The binder covers a patch of helices, loops and strand on a GyrI-like domain-containing protein from Shewanella, where aromatic and aliphatic side chains mix with acidic ones. All structures and binding outcomes here come from a model, and none is a measurement.

Target: MKLIHLDDKQIHGLKVRTNNAAEMQPASGKIGPLWQQFHARYGSRLNAGTPVYGVYHEYQSDMHADFSVLAGTTADSLAAASADNAMAEVTLVAGDYLQFSAEGEMPGSVIDLWGRVWAYFASADCPYRRRYLTDFECYPNDSRVEICIGVVG

Starting binder: NNERKKLLFARFLRKVQRFIYSNNGSNKKEIAKRLEKQFERFLKKLPGIDPGDKDELTKLFREYLKVYEESDDEEELEKMLEKIFEYFKKIIQ

Predicted structure:
Amino acid sequence: MKLIHLDDKQIHGLKVRTNNAAEMQPASGKIGPLWQQFHARYGSRLNAGTPVYGVYHEYQSDMHADFSVLAGTTADSLAAASADNAMAEVTLVAGDYLQFSAEGEMPGSVIDLWGRVWAYFASADCPYRRRYLTDFECYPNDSRVEICIGVVG
Amino acid sequence: NNERKKLLFARFLRKVQRFIYSNNGSNKKEIAKRLEKQFERFLKKLPGIDPGDKDELTKLFREYLKVYEESDDEEELEKMLEKIFEYFKKIIQ
């Protein structure tokens, strides 16, 4: 885990609006179908060097209320798909982030990593407050995941 | 807290679905072996679940993986994940 500062970064892809109650039910979950659609539409353009992002944003308040999820990549990675009027975008808001990272086989590595993230922020001694503007998963390749949580700087 | 456990479990199942969709057309048998190991590791990290319940969850997940290996029936796969999650909700109450 390390504190990093990020500049604004624009991510393009497909978006859904959801909440944790919906995601706890397989029939009503929207994040799974979101990723299915993303890979069906853009998967052939994603090579080993193309970063893939899962962005949590548009929080109603915090993680216990409604939020949006965008599955996407950088604009230059989707340049050939620029004519797609259904494409959504989000800006990873500039500021301080706590970056957690893991190497290993997916999906276990990202699941374990989220467990670490939640445990860290659940600690009564946690010195950081979450901003709830943008938080994201970044997959720079098939064996690495980074989770960046926006914090008050 | 039982709500956090339910959320973690649901998200595990969603990450499994995403992984399967991302690797469509890949070696299903190898993917299934990987997912089974990861499910067992995940259950070991969840506190407060009796060993008998862990065994039953593992059995149900293996049945899901068997159907995944042998068929492309997405509706049956979704129903099986729902059964796994409903069982988990009952034991976690």

Each step mutates the incumbent, the best binder so far, and is compared with it.

Step 1 makes R18→H and F19→W in helix 1. Binder R18 touches target W35, hydrogen-bonds to Y139 and salt-bridges E137; binder F19 rests on target M106 and P107. Does the variant gain or lose predicted affinity?

Result: It gains, and becomes the incumbent. H18 keeps target W35 and Y139 contact and hydrogen-bonds to H39, while W19 extends to Y139. Broader aromatic packing may outweigh the lost salt bridge, though neither mutation is tested alone.

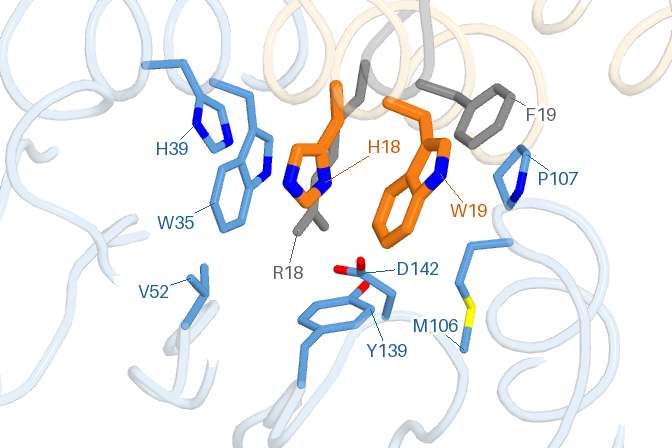
R18→H and F19→W near target W35, H39, P107 and Y139, with old side chains gray, new ones orange and target residues blue. In every panel, a dashed line is a polar contact in that particular model; the text counts only contacts that most of the models share.

Step 2 makes I31→T in helix 2, where the isoleucine has no lasting target contact. Would I regret ordering it?

Result: No, predicted binding improves, and T31 stays. Threonine makes no steady contact either, so the interface offers no explanation.

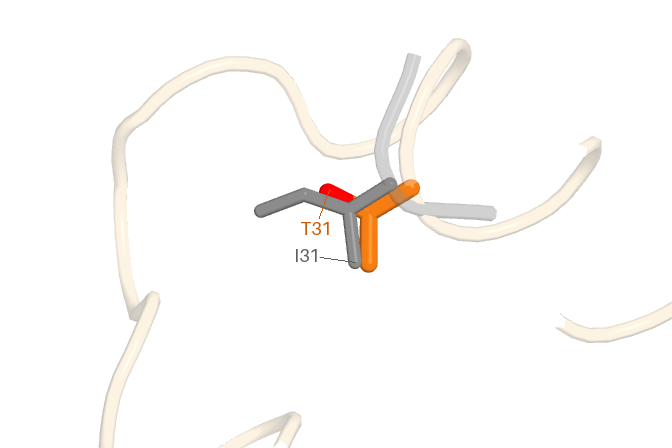
I31→T, with no target residue near enough to draw.

Step 3 makes Q38→N in helix 2. The glutamine lies against target E105 and hydrogen-bonds to the M106 and G108 backbone. Would this be expected to raise or lower binding?

Result: Lower it, most likely, so Q38 remains. The shorter amide keeps those bonds, adds one to target E105 and touches P107. Elsewhere binder L8 loses target G115, but the cause of the decline is unclear.

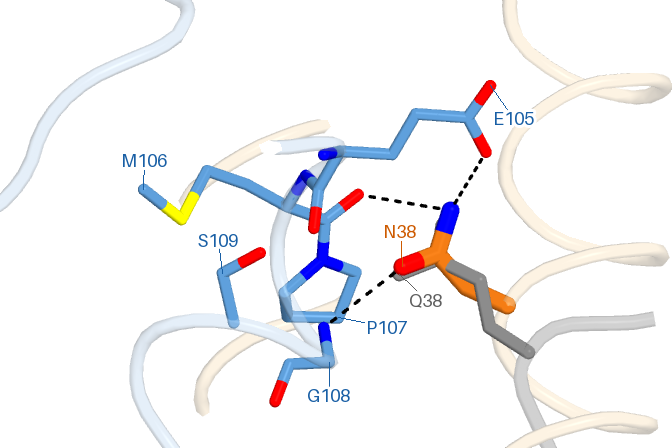
Q38→N beside target E105, M106, P107 and G108.

Step 4 makes E74→R and E86→L in helix 4. Binder E74 hydrogen-bonds to target Q36; binder E86 has no regular partner. Is affinity predicted to grow or shrink?

Result: It shrinks, and both are dropped. R74 only grazes target Q36, and L86 finds no partner. The missing hydrogen bond is a plausible cost.

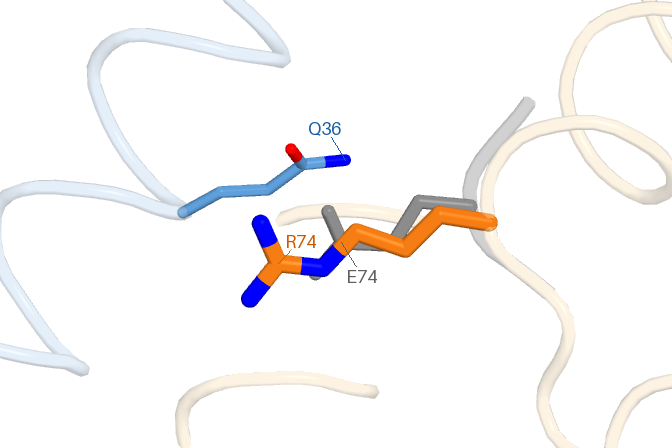
E74→R beside target Q36.

Step 5 makes K15→T in helix 1 and E82→Q in helix 4. Binder K15 lies along target P107, V110 and I111, salt-bridging E137 and hydrogen-bonding to Y139. Binder E82 touches target P26. Is this an order I would regret?

Result: Probably; predicted binding is far worse, and the incumbent stands. T15 keeps only target P107 and I111, and Q82 skims P26 and A27. Binder R11 leaves target N20 for Y56, W114 and E137. Threonine lacks lysine's reach and charge, which likely matters, though Q82 may contribute.

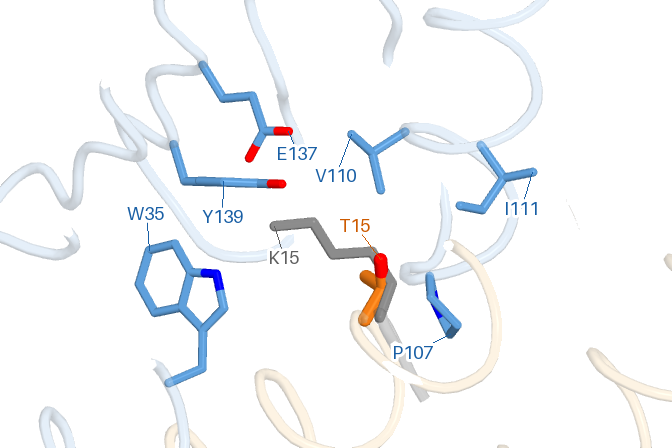
K15→T among target P107, V110, I111, E137 and Y139.

Step 6 makes E74→Q and E82→T, at the binder positions that hydrogen-bond to target Q36 and touch P26, respectively. Should binding rise or fall?

Result: It is predicted to rise, and both carry forward. Each contact survives. Shedding negative charge near a partly acidic surface may help, but the contacts themselves reveal no cause.

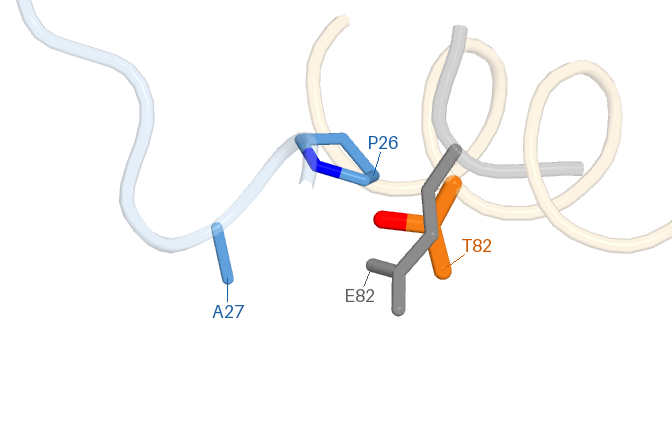
E82→T beside target P26 and A27.

Step 7 makes Y21→L, in the loop after helix 1, and E78→N in helix 4. Binder Y21 leans on target Q36; binder E78 brushes target P26. Does modelled affinity gain or lose?

Result: It loses heavily, and neither is kept. The model cannot place this binder with confidence, so new contacts are unknown. Leucine may replace the flat ring poorly, but the blame cannot be divided.

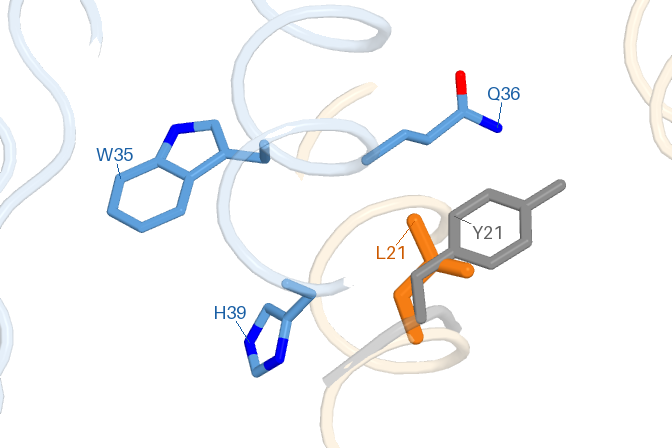
Y21→L near target W35, Q36 and H39.

Step 8 makes L35→A in helix 2 and K89→V in helix 4. Binder L35 sits against target P107; binder K89 just reaches target Q25. Would ordering this pair disappoint me?

Result: Probably; predicted binding falls sharply, and the pair is discarded. No reliable binding arrangement emerges. Alanine could leave a gap against the proline, although V89 may also be responsible.

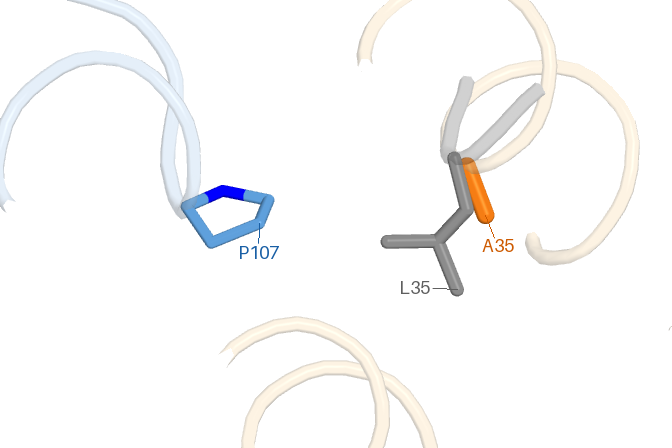
L35→A beside target P107.

Step 9 makes R11→K and R14→Q in helix 1. Binder R11 hydrogen-bonds to target N20 and touches W118. Binder R14 salt-bridges target E23, bonds to the Q25 backbone and touches G29 and G32. Would binding be expected to go up or down?

Result: Up, most likely, and both join the incumbent. K11 hydrogen-bonds to target Y56 and lies along I111, W114 and W118. Q14 hydrogen-bonds to target E23 and meets I31 and G32. Lysine's slim chain may suit this hydrophobic wall better than arginine's broad tip.

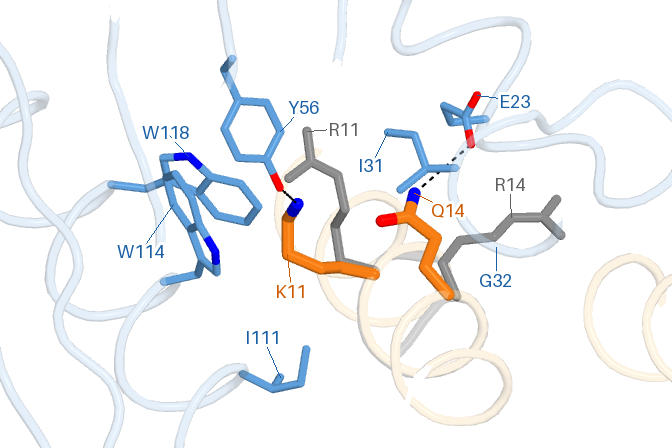
R11→K and R14→Q among target E23, G32, Y56, W114 and W118.

Step 10 makes E3→T and K11→E in helix 1. Binder E3 grazes target M24; binder K11 has the Y56 bond and hydrophobic contacts just described. Is predicted affinity gained or lost?

Result: It is lost, so the incumbent holds. T3 settles on target M24, but E11 merely brushes I111, and binder L7, F12 and K15 lose contacts. In this orientation, a short acid near target E137 probably fits poorly.

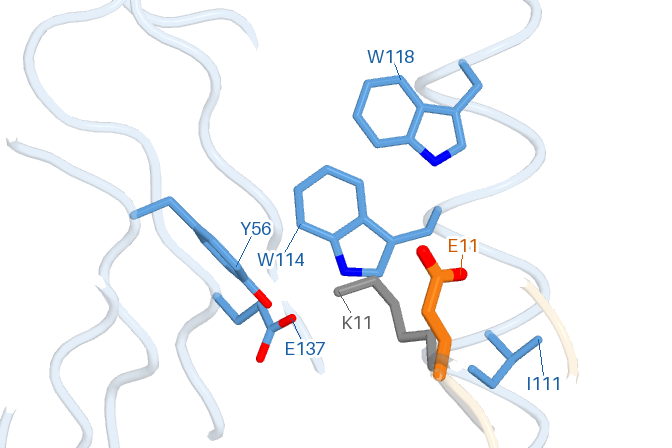
K11→E near target Y56, I111, W114, W118 and E137.

Step 11 combines K11→E with Y21→R and E78→L. Binder K11 spans target Y56, I111, W114 and W118; binder Y21 touches target Q36, and E78 skims P26 and A27. Would I regret this order?

Result: Not really; predicted binding is about unchanged, and the incumbent stays. However, the binder docks differently. E11 salt-bridges target R130 and bonds to W118, R21 bonds to the P26 backbone, and L78 covers M24, Q25 and P26. New partners seem to compensate, which says little about the original orientation.

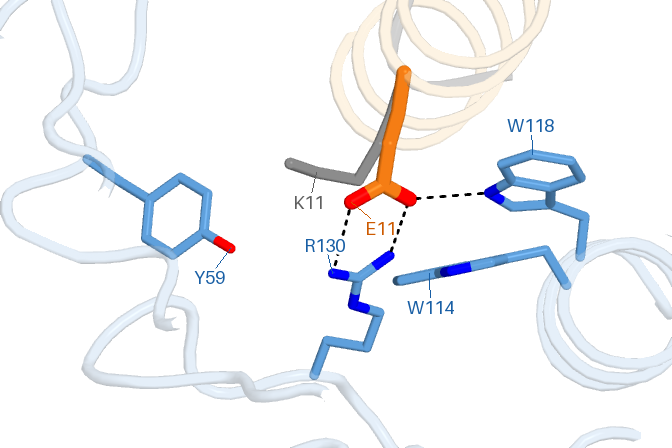
K11→E near target W114, W118 and R130, with the old binder overlaid on the new pose.

Step 12 makes L7→I in helix 1 and Q74→N in helix 4. Binder L7 touches target N20, M24 and W118; binder Q74 hydrogen-bonds to target Q36. Should these raise or lower binding?

Result: Lower it greatly, the model predicts, and both are rejected. I7 loses target N20, N74 hardly reaches Q36, and binder K11 and K15 slip off target I111. Altered branching, a shortened amide or both may unseat the interface.

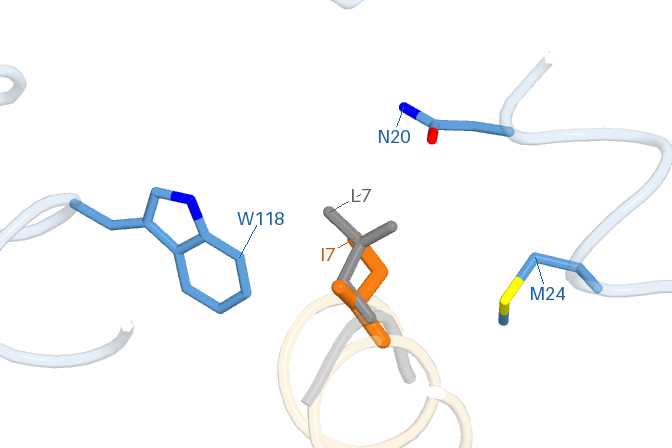
L7→I near target N20, M24 and W118.

Step 13 makes R4→E in helix 1, with K37→R and Q38→N in helix 2. Binder R4 brushes target W118 and A119, and K37 has no steady partner. Binder Q38 lies along target E105 through P107, bonding to E105 and the G108 backbone. Does computed affinity gain or lose?

Result: It gains, and all three are adopted. R37 salt-bridges target E105, N38 keeps both bonds, and E4 grazes W118. Binder L8 now reaches target I111, and W19 reaches D142. Since N38 alone fares worse in step 3, its changed surroundings probably matter, perhaps through the new salt bridge.

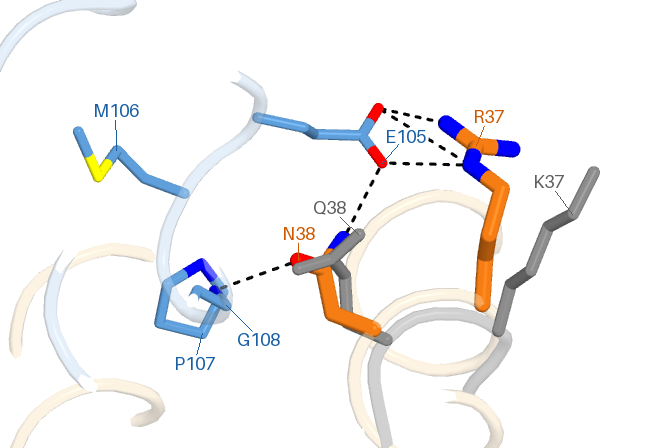
Q38→N and K37→R beside target E105, M106, P107 and G108.

Step 14 makes K11→R in helix 1 and R34→K in helix 2. Binder K11 bonds to target Y56 and lines I111, W114 and W118; binder R34 touches target E105. Would I be sorry to order these swaps?

Result: Probably; predicted binding worsens, and neither stays. K34 still touches target E105, and R11 keeps Y56 and W118 but loses I111 and W114. As in step 9, side-chain shape seems to matter beyond charge.

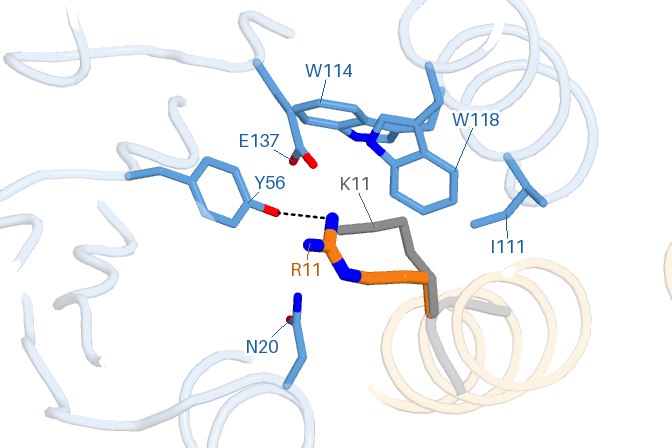
K11→R among target Y56, I111, W114 and W118.

Step 15 makes Q17→D in helix 1 and Y21→M in the following loop. Binder Q17 touches target G32, and Y21 touches Q36. Is binding expected to rise or fall?

Result: Fall, most likely, leaving the incumbent unchanged. D17 adds a hydrogen bond to target Q36, and M21 spreads to H39 and A40. Yet binder L8 and K15 lose target I111, and W19 loses D142. These losses may outweigh the local gains.

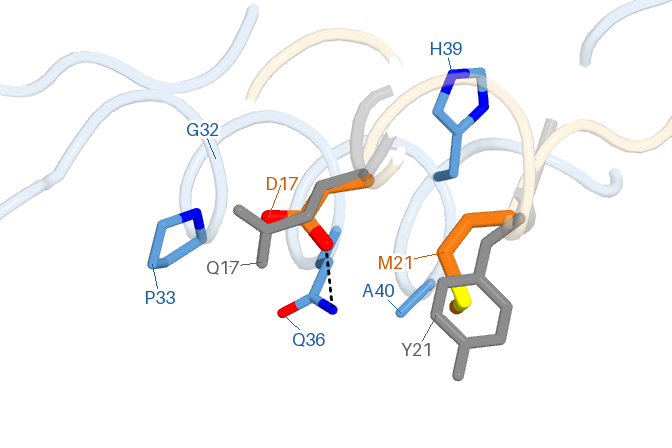
Q17→D and Y21→M near target G32, Q36, H39 and A40.

The best design comes from step 13. It carries R4→E, R11→K, R14→Q, R18→H, F19→W, I31→T, K37→R, Q38→N, E74→Q and E82→T, and is predicted to bind far better than the start, with a confidently modelled interface.

Final binder: NNEEKKLLFAKFLQKVQHWIYSNNGSNKKETAKRLERNFERFLKKLPGIDPGDKDELTKLFREYLKVYEESDDQEELEKMLTKIFEYFKKIIQ

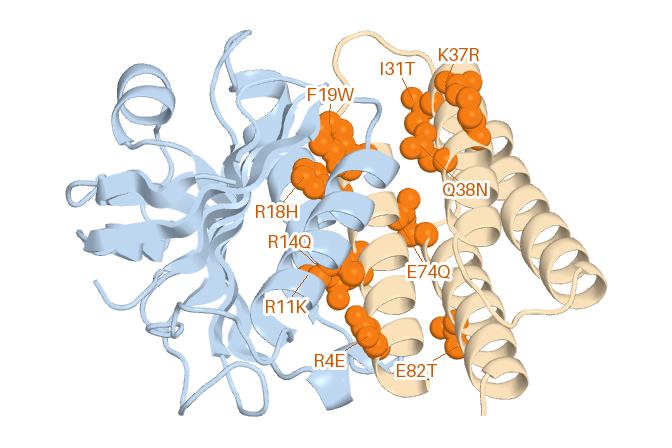
The final complex, with the target pale blue, the binder pale orange and side chains differing from the start as orange spheres.

The predictions favor hydrophobic cover for target M24, P107, I111 and W118, supplied by binder L7, L8, F12, L35, F42 and F85. They favor long, slim cations at binder 11 and 15, crossing that surface to reach target Y56 and E137, and aromatics at 18 and 19 against target W35 and Y139. At the edges, binder R37, R41 and K45 pair with target E105 and D112, while Q14 and Q74 hydrogen-bond to target E23 and Q36.

They disfavor variants that shorten binder 15, 35 or 74, branch residue 7 nearer the backbone, or put arginine at 11. Glutamate at 11 or replacing Y21 breaks even only when the binder docks differently. Most of these mutations come in combinations, so each preference is an inference.